Reading the interface of a minibinder against a Bacillus XRE family regulator

A phenylalanine stands out from a helix of the target, an XRE family transcriptional regulator from Bacillus. Leucines and isoleucines extend a nonpolar stripe on either side of its ring, with polar and charged residues along the edges.

The target sequence is: MNMFIGATLRQRMLSLGYDMNRLSKESTVDIHIVNGLLNNALSIKQVHEVDMDYICQVLMCEPVYFTNSSIREKDMVYNSPKQEVKSNRIKANLISFASDLGFIMELSRESKSNNKRHY

The starting binder, 71 residues long, is: PSPRVREAIAQASRTFREIVALLKEESPARQRAFLQFLYDLLVHGTDIQPYKFSPEAARAIVRSFEEELAR

Modelled complex:
């Protein structure tokens, strides 16, 4: 019911070595939106889905990370016993890479399964 | 291939380059540990994408990183 994510967003940013300016620049999301999320002036529902997707792309997670503690508690960056920024960045990139490759494989399988639909 | 597939490949290529750059700053022992972590992600799937690579495919993917780090 509470859709404010400021504390969790700040924690994720610190774990990955991001400040507000860097997150805004890399996500291309307006700094006032990032600031509003950080200070709980904007709820996640008040931000365009595309902007939230860009923020999550930079922070290497899904939007559900910020709203579902069960998902968050299973995340490798969240569970790092040593909060070294560089190690967390490597882990997050490896998770993203593996996920991207799996996504490519699923898209290729769907294309083969649907081979008589359009081509 | 579709535009979605092409974009996903381009994104994966960018992420590959970033990982190599980050890993080059680590000791060989830590490089091996991170690549074992990647192997496990590929074989078991991730929460975001549960697709599971065969051990052979996962090892081939890891070898691509090993080859780049050896250069």
């Amino acid at each position: 019911m509470n859709m404010f994510i400021g504390a969790t967003l700040r924690q994720r940013m610190l774990s990955l070595g991001y400040d507000m300016n860097r997150l805004s620049k890399e996500s291309t999301v307006d700094i006032h939106i990032v600031n509003g999320l950080l200070n709980n002036a904007l709820s996640i529902k008040q931000v365009h889905e595309v902007d939230m997707d860009y923020i999550c792309q930079v922070l290497m997670c899904e939007p559900v990370y910020f709203t579902n503690s069960s998902i968050r508690e299973k995340d490798m960056v969240y569970n790092s016993p040593k909060q070294e920024v560089k190690s967390n960045r490597i882990k997050a990139n490896l998770i993203s890479f593996a996920s991207d490759l799996g996504f490519i494989m699923e898209l290729s399988r769907e294309s083969k399964s649907n081979n008589k639909r359009h081509y | 291939p579709s535009p979605r597939v092409r974009e996903a490949i381009a994104q994966a290529s960018r992420t590959f380059r970033e990982i190599v750059a980050l890993l080059k700053e680590e000791s060989p022992a830590r490089q091996r540990a991170f690549l074992q972590f990647l192997y496990d992600l590929l074989v078991h799937g991730t929460d975001i994408q549960p697709y599971k690579f065969s051990p052979e495919a996962a090892r081939a993917i890891v070898r691509s990183f090993e080859e780049e780090l050896a250069r």

Every structure and every effect on binding described here is computed, and none comes from a laboratory measurement.

That phenylalanine is the target's Phe97, and the binder's first and third helices meet over it. The second helix lies against target Ile90, Leu94 and Ile95, and the loop after it follows the target from Ser99 to Glu106. Each mutant is ranked against the reference, the best design so far, beginning with the starting binder. All substitutions are in the binder.

Q: Ile19, in the binder's first helix, rests against target Asn93, Leu94 and Phe97. Before I19L goes on an order sheet, is it predicted to hurt binding?

A: No, it is essentially neutral, and the reference stands. Leucine reaches the same residues, which suggests that this spot accepts either shape of a similarly sized nonpolar side chain.

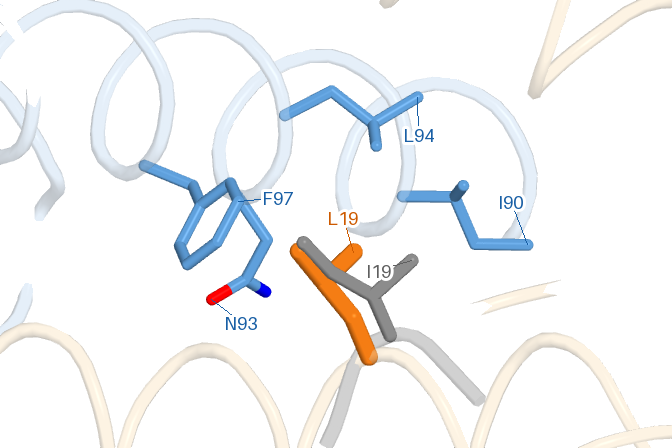
I19L beside target Ile90, Asn93, Leu94 and Phe97, with the old side chain gray, the new one orange and the target's residues blue. Here and below, any dashes link polar atoms that lie close in one sampled model; the description keeps to bonds found in a majority of the models.

Q: In the second helix, Phe34 covers target Ser87, Ile90 and Leu94, and Leu38 also meets Leu94. Imagine a binder differing from the reference only by F34T and L38W. How would its affinity compare?

A: Its predicted affinity is far lower, and the pair is dropped. The mutant cannot be placed reliably on the target, so there are no new contacts to read. Losing one ring, crowding in a larger one nearby, or both could be responsible.

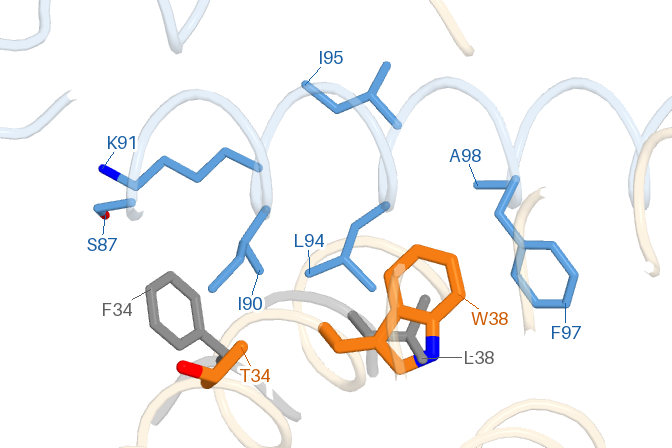
F34T and L38W with target Ser87, Ile90, Leu94, Phe97 and Ala98.

Q: Thr15, in the first helix, touches target Asn93 and Phe97, while Gln49 in the loop lies along target Ser99, Gly102 and Phe103. Is T15R with Q49T affinity-enhancing, affinity-reducing or affinity-neutral?

A: Affinity-neutral in the prediction, so neither is kept. Arg15 hydrogen bonds to target Asn93 and Thr49 to the backbone of Ser99, but binder Glu18 loses its salt bridge to target Arg89. The gains and the loss may offset each other.

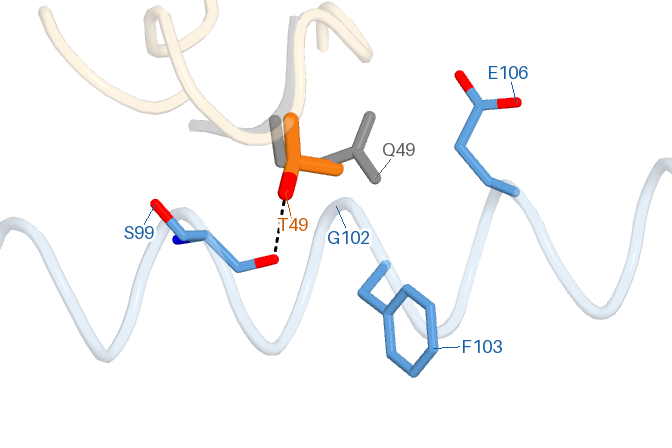
Q49T with target Ser99, Gly102, Phe103 and Glu106.

Q: Ile9, in the first helix, contacts target Ile104. Glu26, just past that helix, forms a salt bridge with target Lys86 and leans on Ile90. Does the mutant with I9V and E26L bind more tightly than the reference?

A: No, computed binding is essentially unchanged, and the reference stays. Val9 still reaches Ile104, while Leu26 only grazes Lys86 and Ile90. The salt bridge from position 26 appears dispensable.

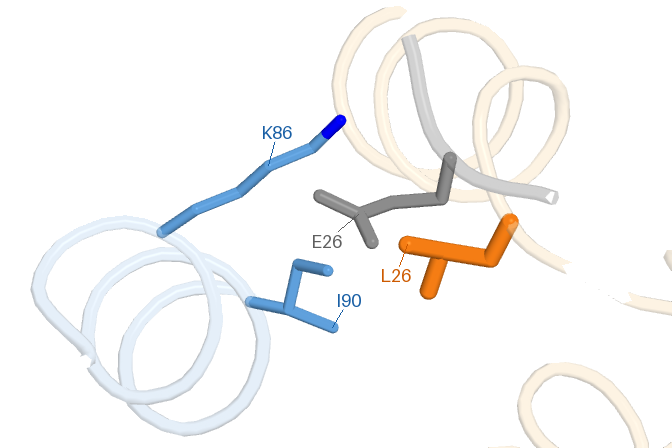
E26L with target Lys86 and Ile90.

Q: Glu18, in the first helix, pairs with target Arg89, and Tyr51 in the loop lies over target Gly102, Met105 and Glu106. Good or bad for binding: E18T with Y51V?

A: Neither, as modelled, and the pair is set aside. Thr18 gives up the salt bridge, Val51 no longer reaches Met105, and binder Thr46 loses its hydrogen bond to target Ser99. These losses cost little, so neither original side chain seems essential.

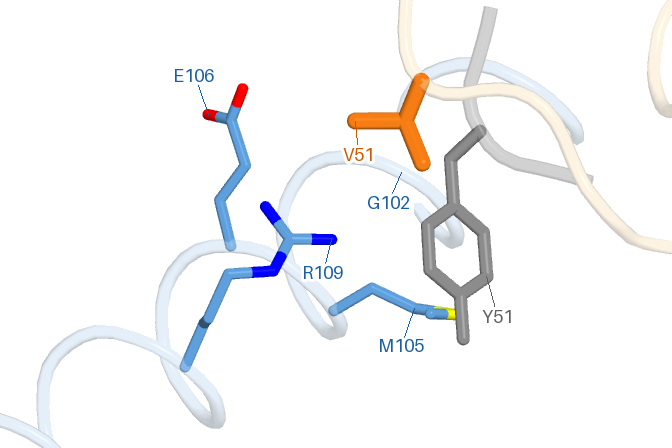
Y51V with target Gly102, Met105, Glu106 and Arg109.

Q: Gln11, in the first helix, only brushes target Gln57 and Asp100, while Glu26 meets target Lys86 and Ile90. Before ordering Q11V with E26W, should we expect binding to suffer?

A: No, the predicted effect is about nil, and the reference holds. Val11 stays marginal, and Trp26 spreads across target Gln83, Lys86, Ser87 and Ile90, while binder Glu18 parts from target Arg89. Covering more of this edge brings no evident net benefit.

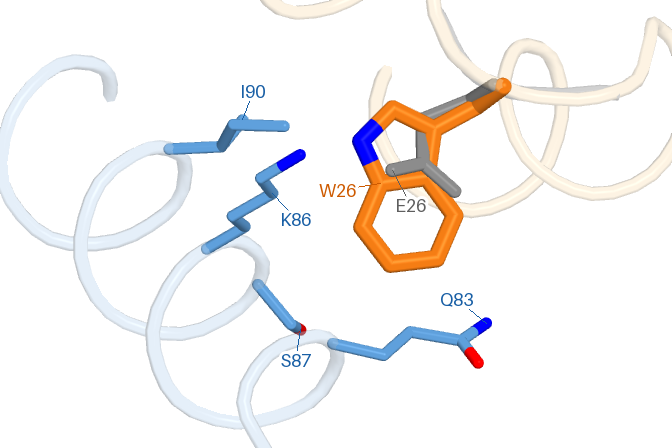
E26W with target Gln83, Lys86, Ser87 and Ile90, the old binder laid onto the new pose.

Q: Phe65, in the third helix, sits against target Phe97, and Glu18 has its salt bridge to target Arg89. If only E18Q and F65I are introduced, how does affinity compare?

A: Predicted affinity is comparable, so neither is carried forward. Both new side chains make only glancing contact, and binder Leu38 now meets Phe97, perhaps making up for the missing ring.

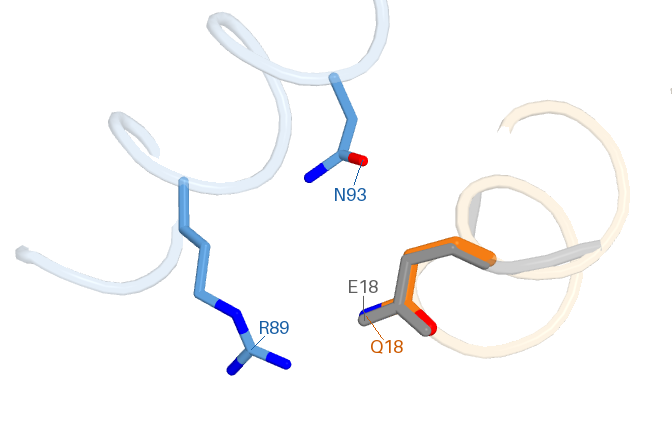
E18Q with target Arg89 and Asn93, the old binder superimposed on the new pose.

Q: F65V alone replaces that same ring beside target Phe97 with a still smaller side chain. Does it enhance affinity, reduce it or leave it alone?

A: It is computed to be neutral, and Phe65 remains. Valine hardly reaches Phe97, and binder Leu38 again makes contact there. An aromatic residue at position 65 looks optional.

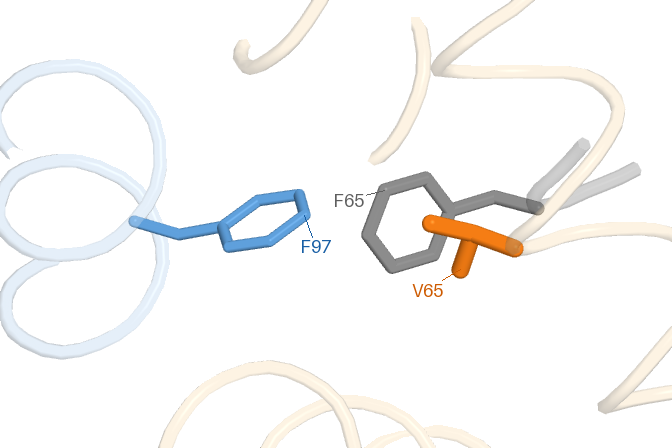
F65V with target Phe97.

Q: In the loop, Asp47 skims target Lys74, and Tyr51 covers target Gly102, Met105 and Glu106. Does the mutant with D47P and Y51T bind more tightly than the reference?

A: Yes, it is predicted to bind more tightly, and it becomes the reference. Pro47 settles against Lys74, while Thr51 keeps the tyrosine's partners and adds a hydrogen bond to Glu106. Proline may stiffen the loop and the small hydroxyl side chain may anchor it, but their contributions cannot be separated.

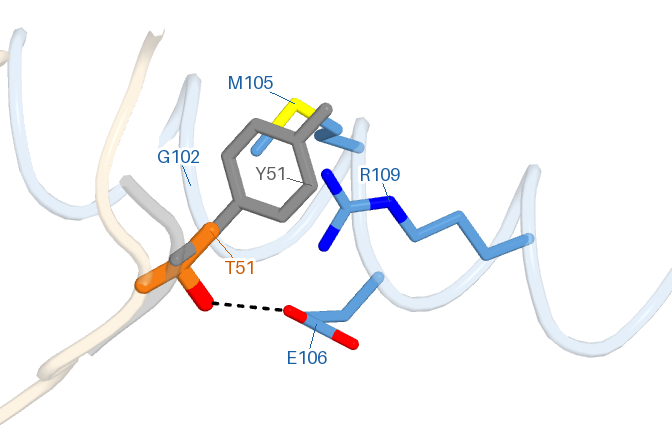
Y51T with target Gly102, Met105, Glu106 and Arg109.

Q: Leu22 in the first helix and Phe34 in the second both press on target Ile90, with Phe34 also reaching Ser87 and Leu94. Good or bad for binding: L22I with F34V?

A: Bad, by a large predicted margin, and both are discarded. Ile22 still meets Ile90, but Val34 misses Ser87. Binder Glu26, Phe37 and Leu41 also lose touch with target Ile90, Ile95 and Ala98, respectively. Both new residues branch close to the backbone, which suits helices less well and may disturb the surrounding fit.

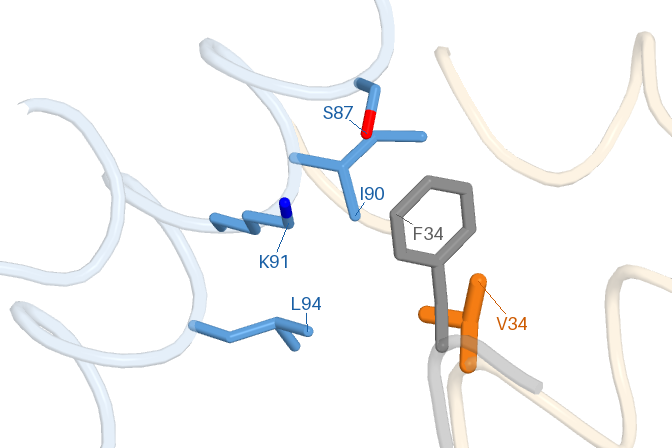
F34V with target Ser87, Ile90, Lys91 and Leu94.

Q: Phe37, in the second helix, nestles among target Met76, Lys91, Leu94 and Ile95. Before F37E is ordered, is it expected to hurt binding?

A: No, it helps in the prediction, and Glu37 joins the reference. The glutamate only skirts Met76, Lys91 and Leu94, while binder Phe34 gains contact with Lys91. The contacts alone do not explain the gain, though a negative charge near that lysine is plausibly favorable.

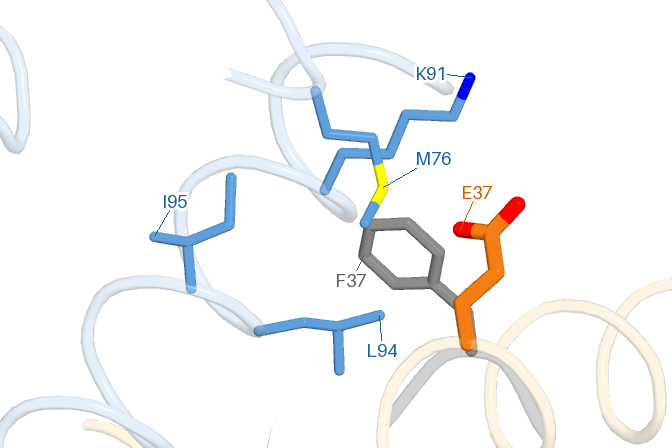
F37E with target Met76, Lys91, Leu94 and Ile95.

Q: Ala8, in the first helix, faces target Phe103 and Ile104. Picture the reference with only A8L added. How would its affinity compare?

A: Modelled affinity is roughly unchanged, so alanine stays. Leucine touches the same residues, and binder Gln11 gains a hydrogen bond to target Asp100. There seems to be room for more bulk but little reward for it.

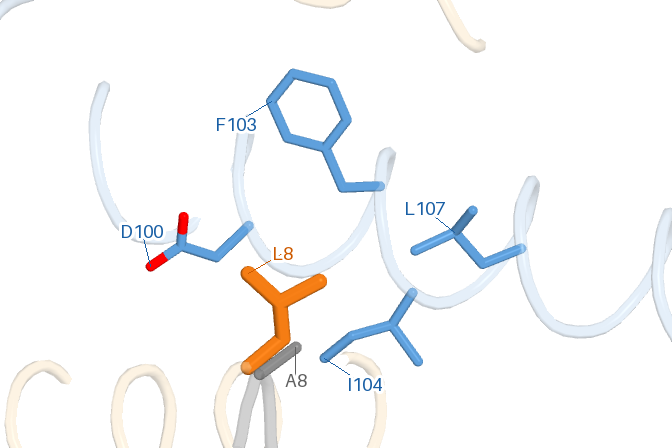
A8L with target Asp100, Phe103, Ile104 and Leu107.

Q: Ala10, also in the first helix, has no lasting contact with the target. Is A10R affinity-enhancing, affinity-reducing or affinity-neutral?

A: It is predicted to be affinity-neutral and is not kept. Arginine finds no steady partner either, probably because this position points toward solvent.

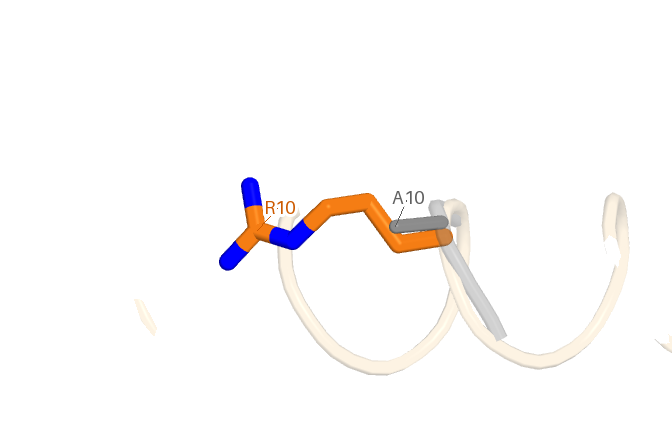
A10R, with no target residue near enough to be drawn.

Q: Leu22 rests on target Ile90, and Thr51 contacts target Gly102 and Met105 while hydrogen bonding to Glu106. Does the mutant with L22F and T51H bind more tightly than the reference?

A: No, predicted binding is far weaker, and the reference is retained. Phe22 still touches Ile90 and His51 still bonds to Glu106, but binder Leu23, Leu38 and Leu41 come away from target Ile90, Leu94 and Met76, respectively. The ring at position 22 may wedge the helices off the target, although the histidine could share the blame.

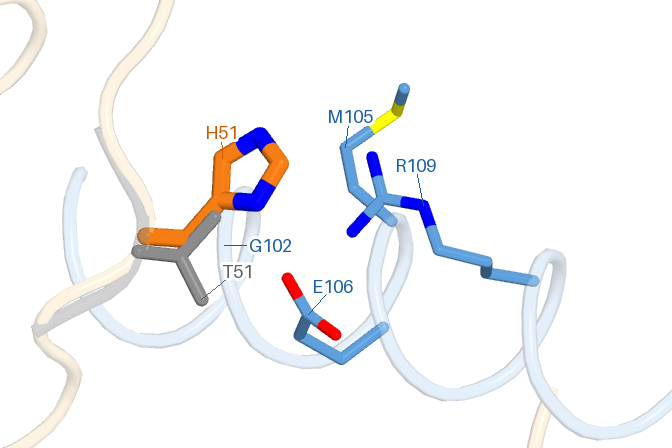
T51H with target Gly102, Met105, Glu106 and Arg109.

Q: In the present reference, Glu18 only brushes target Asn93, and Phe34 contacts target Ser87, Ile90, Lys91 and Leu94. Good or bad for binding: E18R with F34H?

A: Good, according to the prediction, and both enter the reference. Arg18 hydrogen bonds to Asn93, and His34 keeps a ring against Ser87 and Ile90. Binder Glu37 now forms a salt bridge with target Lys91, although binder Glu25 loses its own with target Lys86. The smaller ring may give Glu37 access to the lysine, but neither substitution is tested alone.

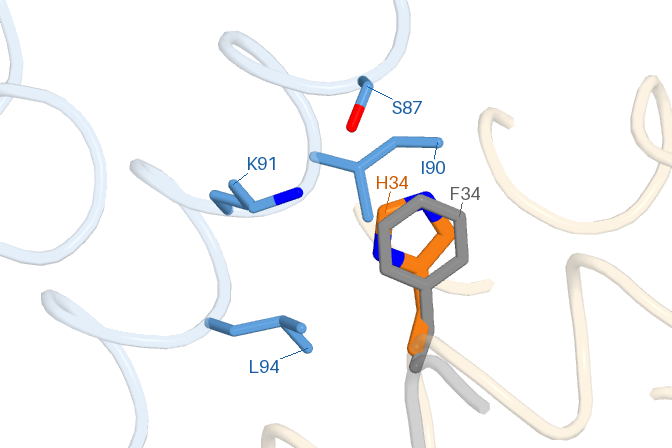
F34H with target Ser87, Ile90, Lys91 and Leu94.

Q: In the second helix, Arg30 makes no consistent target contact, and Leu38 touches target Leu94. Before R30T and L38W go on the order sheet, do they hurt binding?

A: Yes, predicted binding suffers, and they are left out. Trp38 hydrogen bonds to the backbone of Leu94 and also reaches target Phe97, Ala98 and Leu101. Yet binder Ile9, Thr15 and Glu37 lose their packing against target Ile104, Asn93 and Lys91, respectively. The tryptophan probably makes its contacts at the expense of the wider fit, though an effect of Thr30 cannot be excluded.

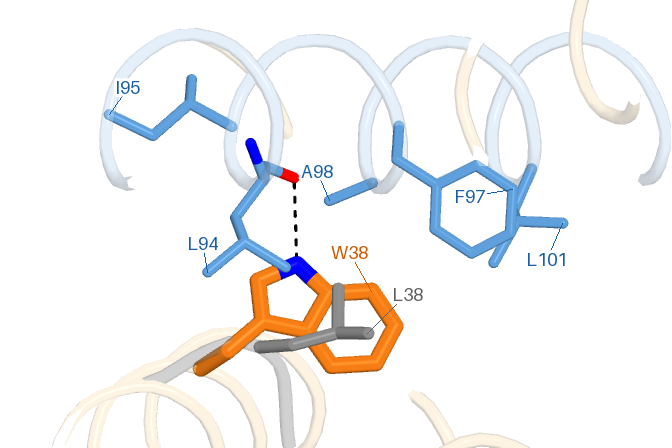
L38W with target Leu94, Ile95, Phe97, Ala98 and Leu101.

Q: Gln11 lies just within reach of target Asp100, and His34 sits on target Ser87 and Ile90. Does Q11Y with H34S count as enhancing, reducing or neutral for affinity?

A: Strongly affinity-reducing, as computed, so the reference is unchanged. Tyr11 remains peripheral, and Ser34 scarcely reaches Ile90 and Leu94. Binder Glu37 and Leu38 no longer fit closely against target Lys91 and Leu94. Loss of the ring is the likelier cause, since the mutants with threonine or valine here also fall far behind.

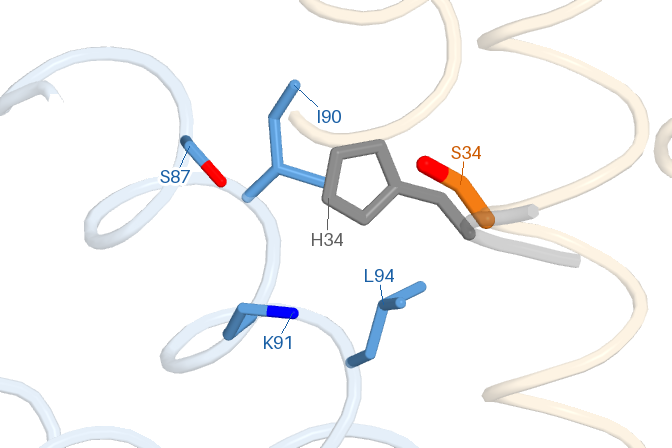
H34S with target Ser87, Ile90, Lys91 and Leu94.

Q: Arg4, early in the first helix, now makes only faint contact with target Phe103 and Leu107. Does the R4V mutant bind more tightly than the reference?

A: No, expected binding is much the same, and Arg4 stays. Valine does lie against Phe103, but a small contact at this end of the interface apparently adds little.

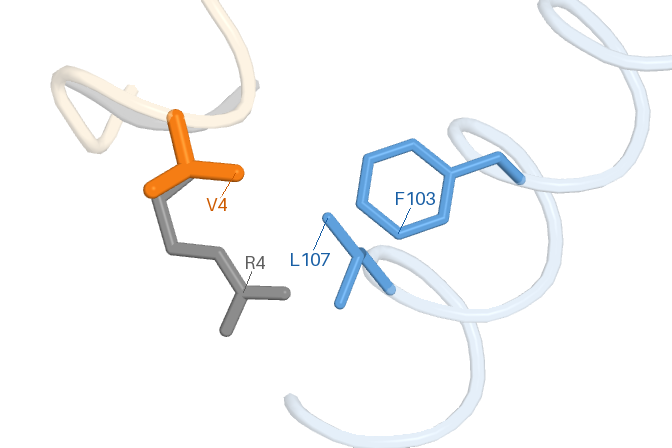
R4V with target Phe103 and Leu107.

The best design overall carries E18R, F34H, F37E, D47P and Y51T. It ranks far above the starting binder, and its interface is predicted with confidence.

Its sequence is: PSPRVREAIAQASRTFRRIVALLKEESPARQRAHLQELYDLLVHGTPIQPTKFSPEAARAIVRSFEEELAR

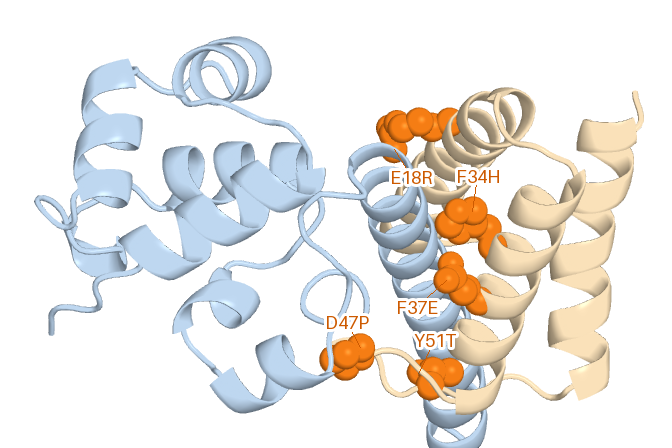
The whole final complex, with the target pale blue, the binder pale orange and the side chains that differ from the start as orange spheres.

The predictions favor a binder that covers the target's nonpolar stripe with closely fitting side chains. Binder Ala12, Thr15, Phe16, Ile19 and Ile61 surround target Phe97. Leu22 and Leu23 cover target Ile90, while Leu38, Leu41 and Leu42 follow target Leu94, Ile95 and Ala98. Many of these positions are never varied, so their importance is inferred from contacts.

Around that core, the predictions favor a ring at binder position 34, with histidine in the best design, and glutamate at 37 near target Lys91, the only gain traced to a single substitution. Arginine at 18 facing target Asn93, proline at 47 against target Lys74 and threonine at 51 bonded to target Glu106 each belong to a favored pair. Positions 4, 8, 10 and 65 tolerate the changes tried without benefit. On the evidence of paired substitutions, the things to avoid are small side chains at 34, tryptophan at 38, and isoleucine or phenylalanine in place of Leu22.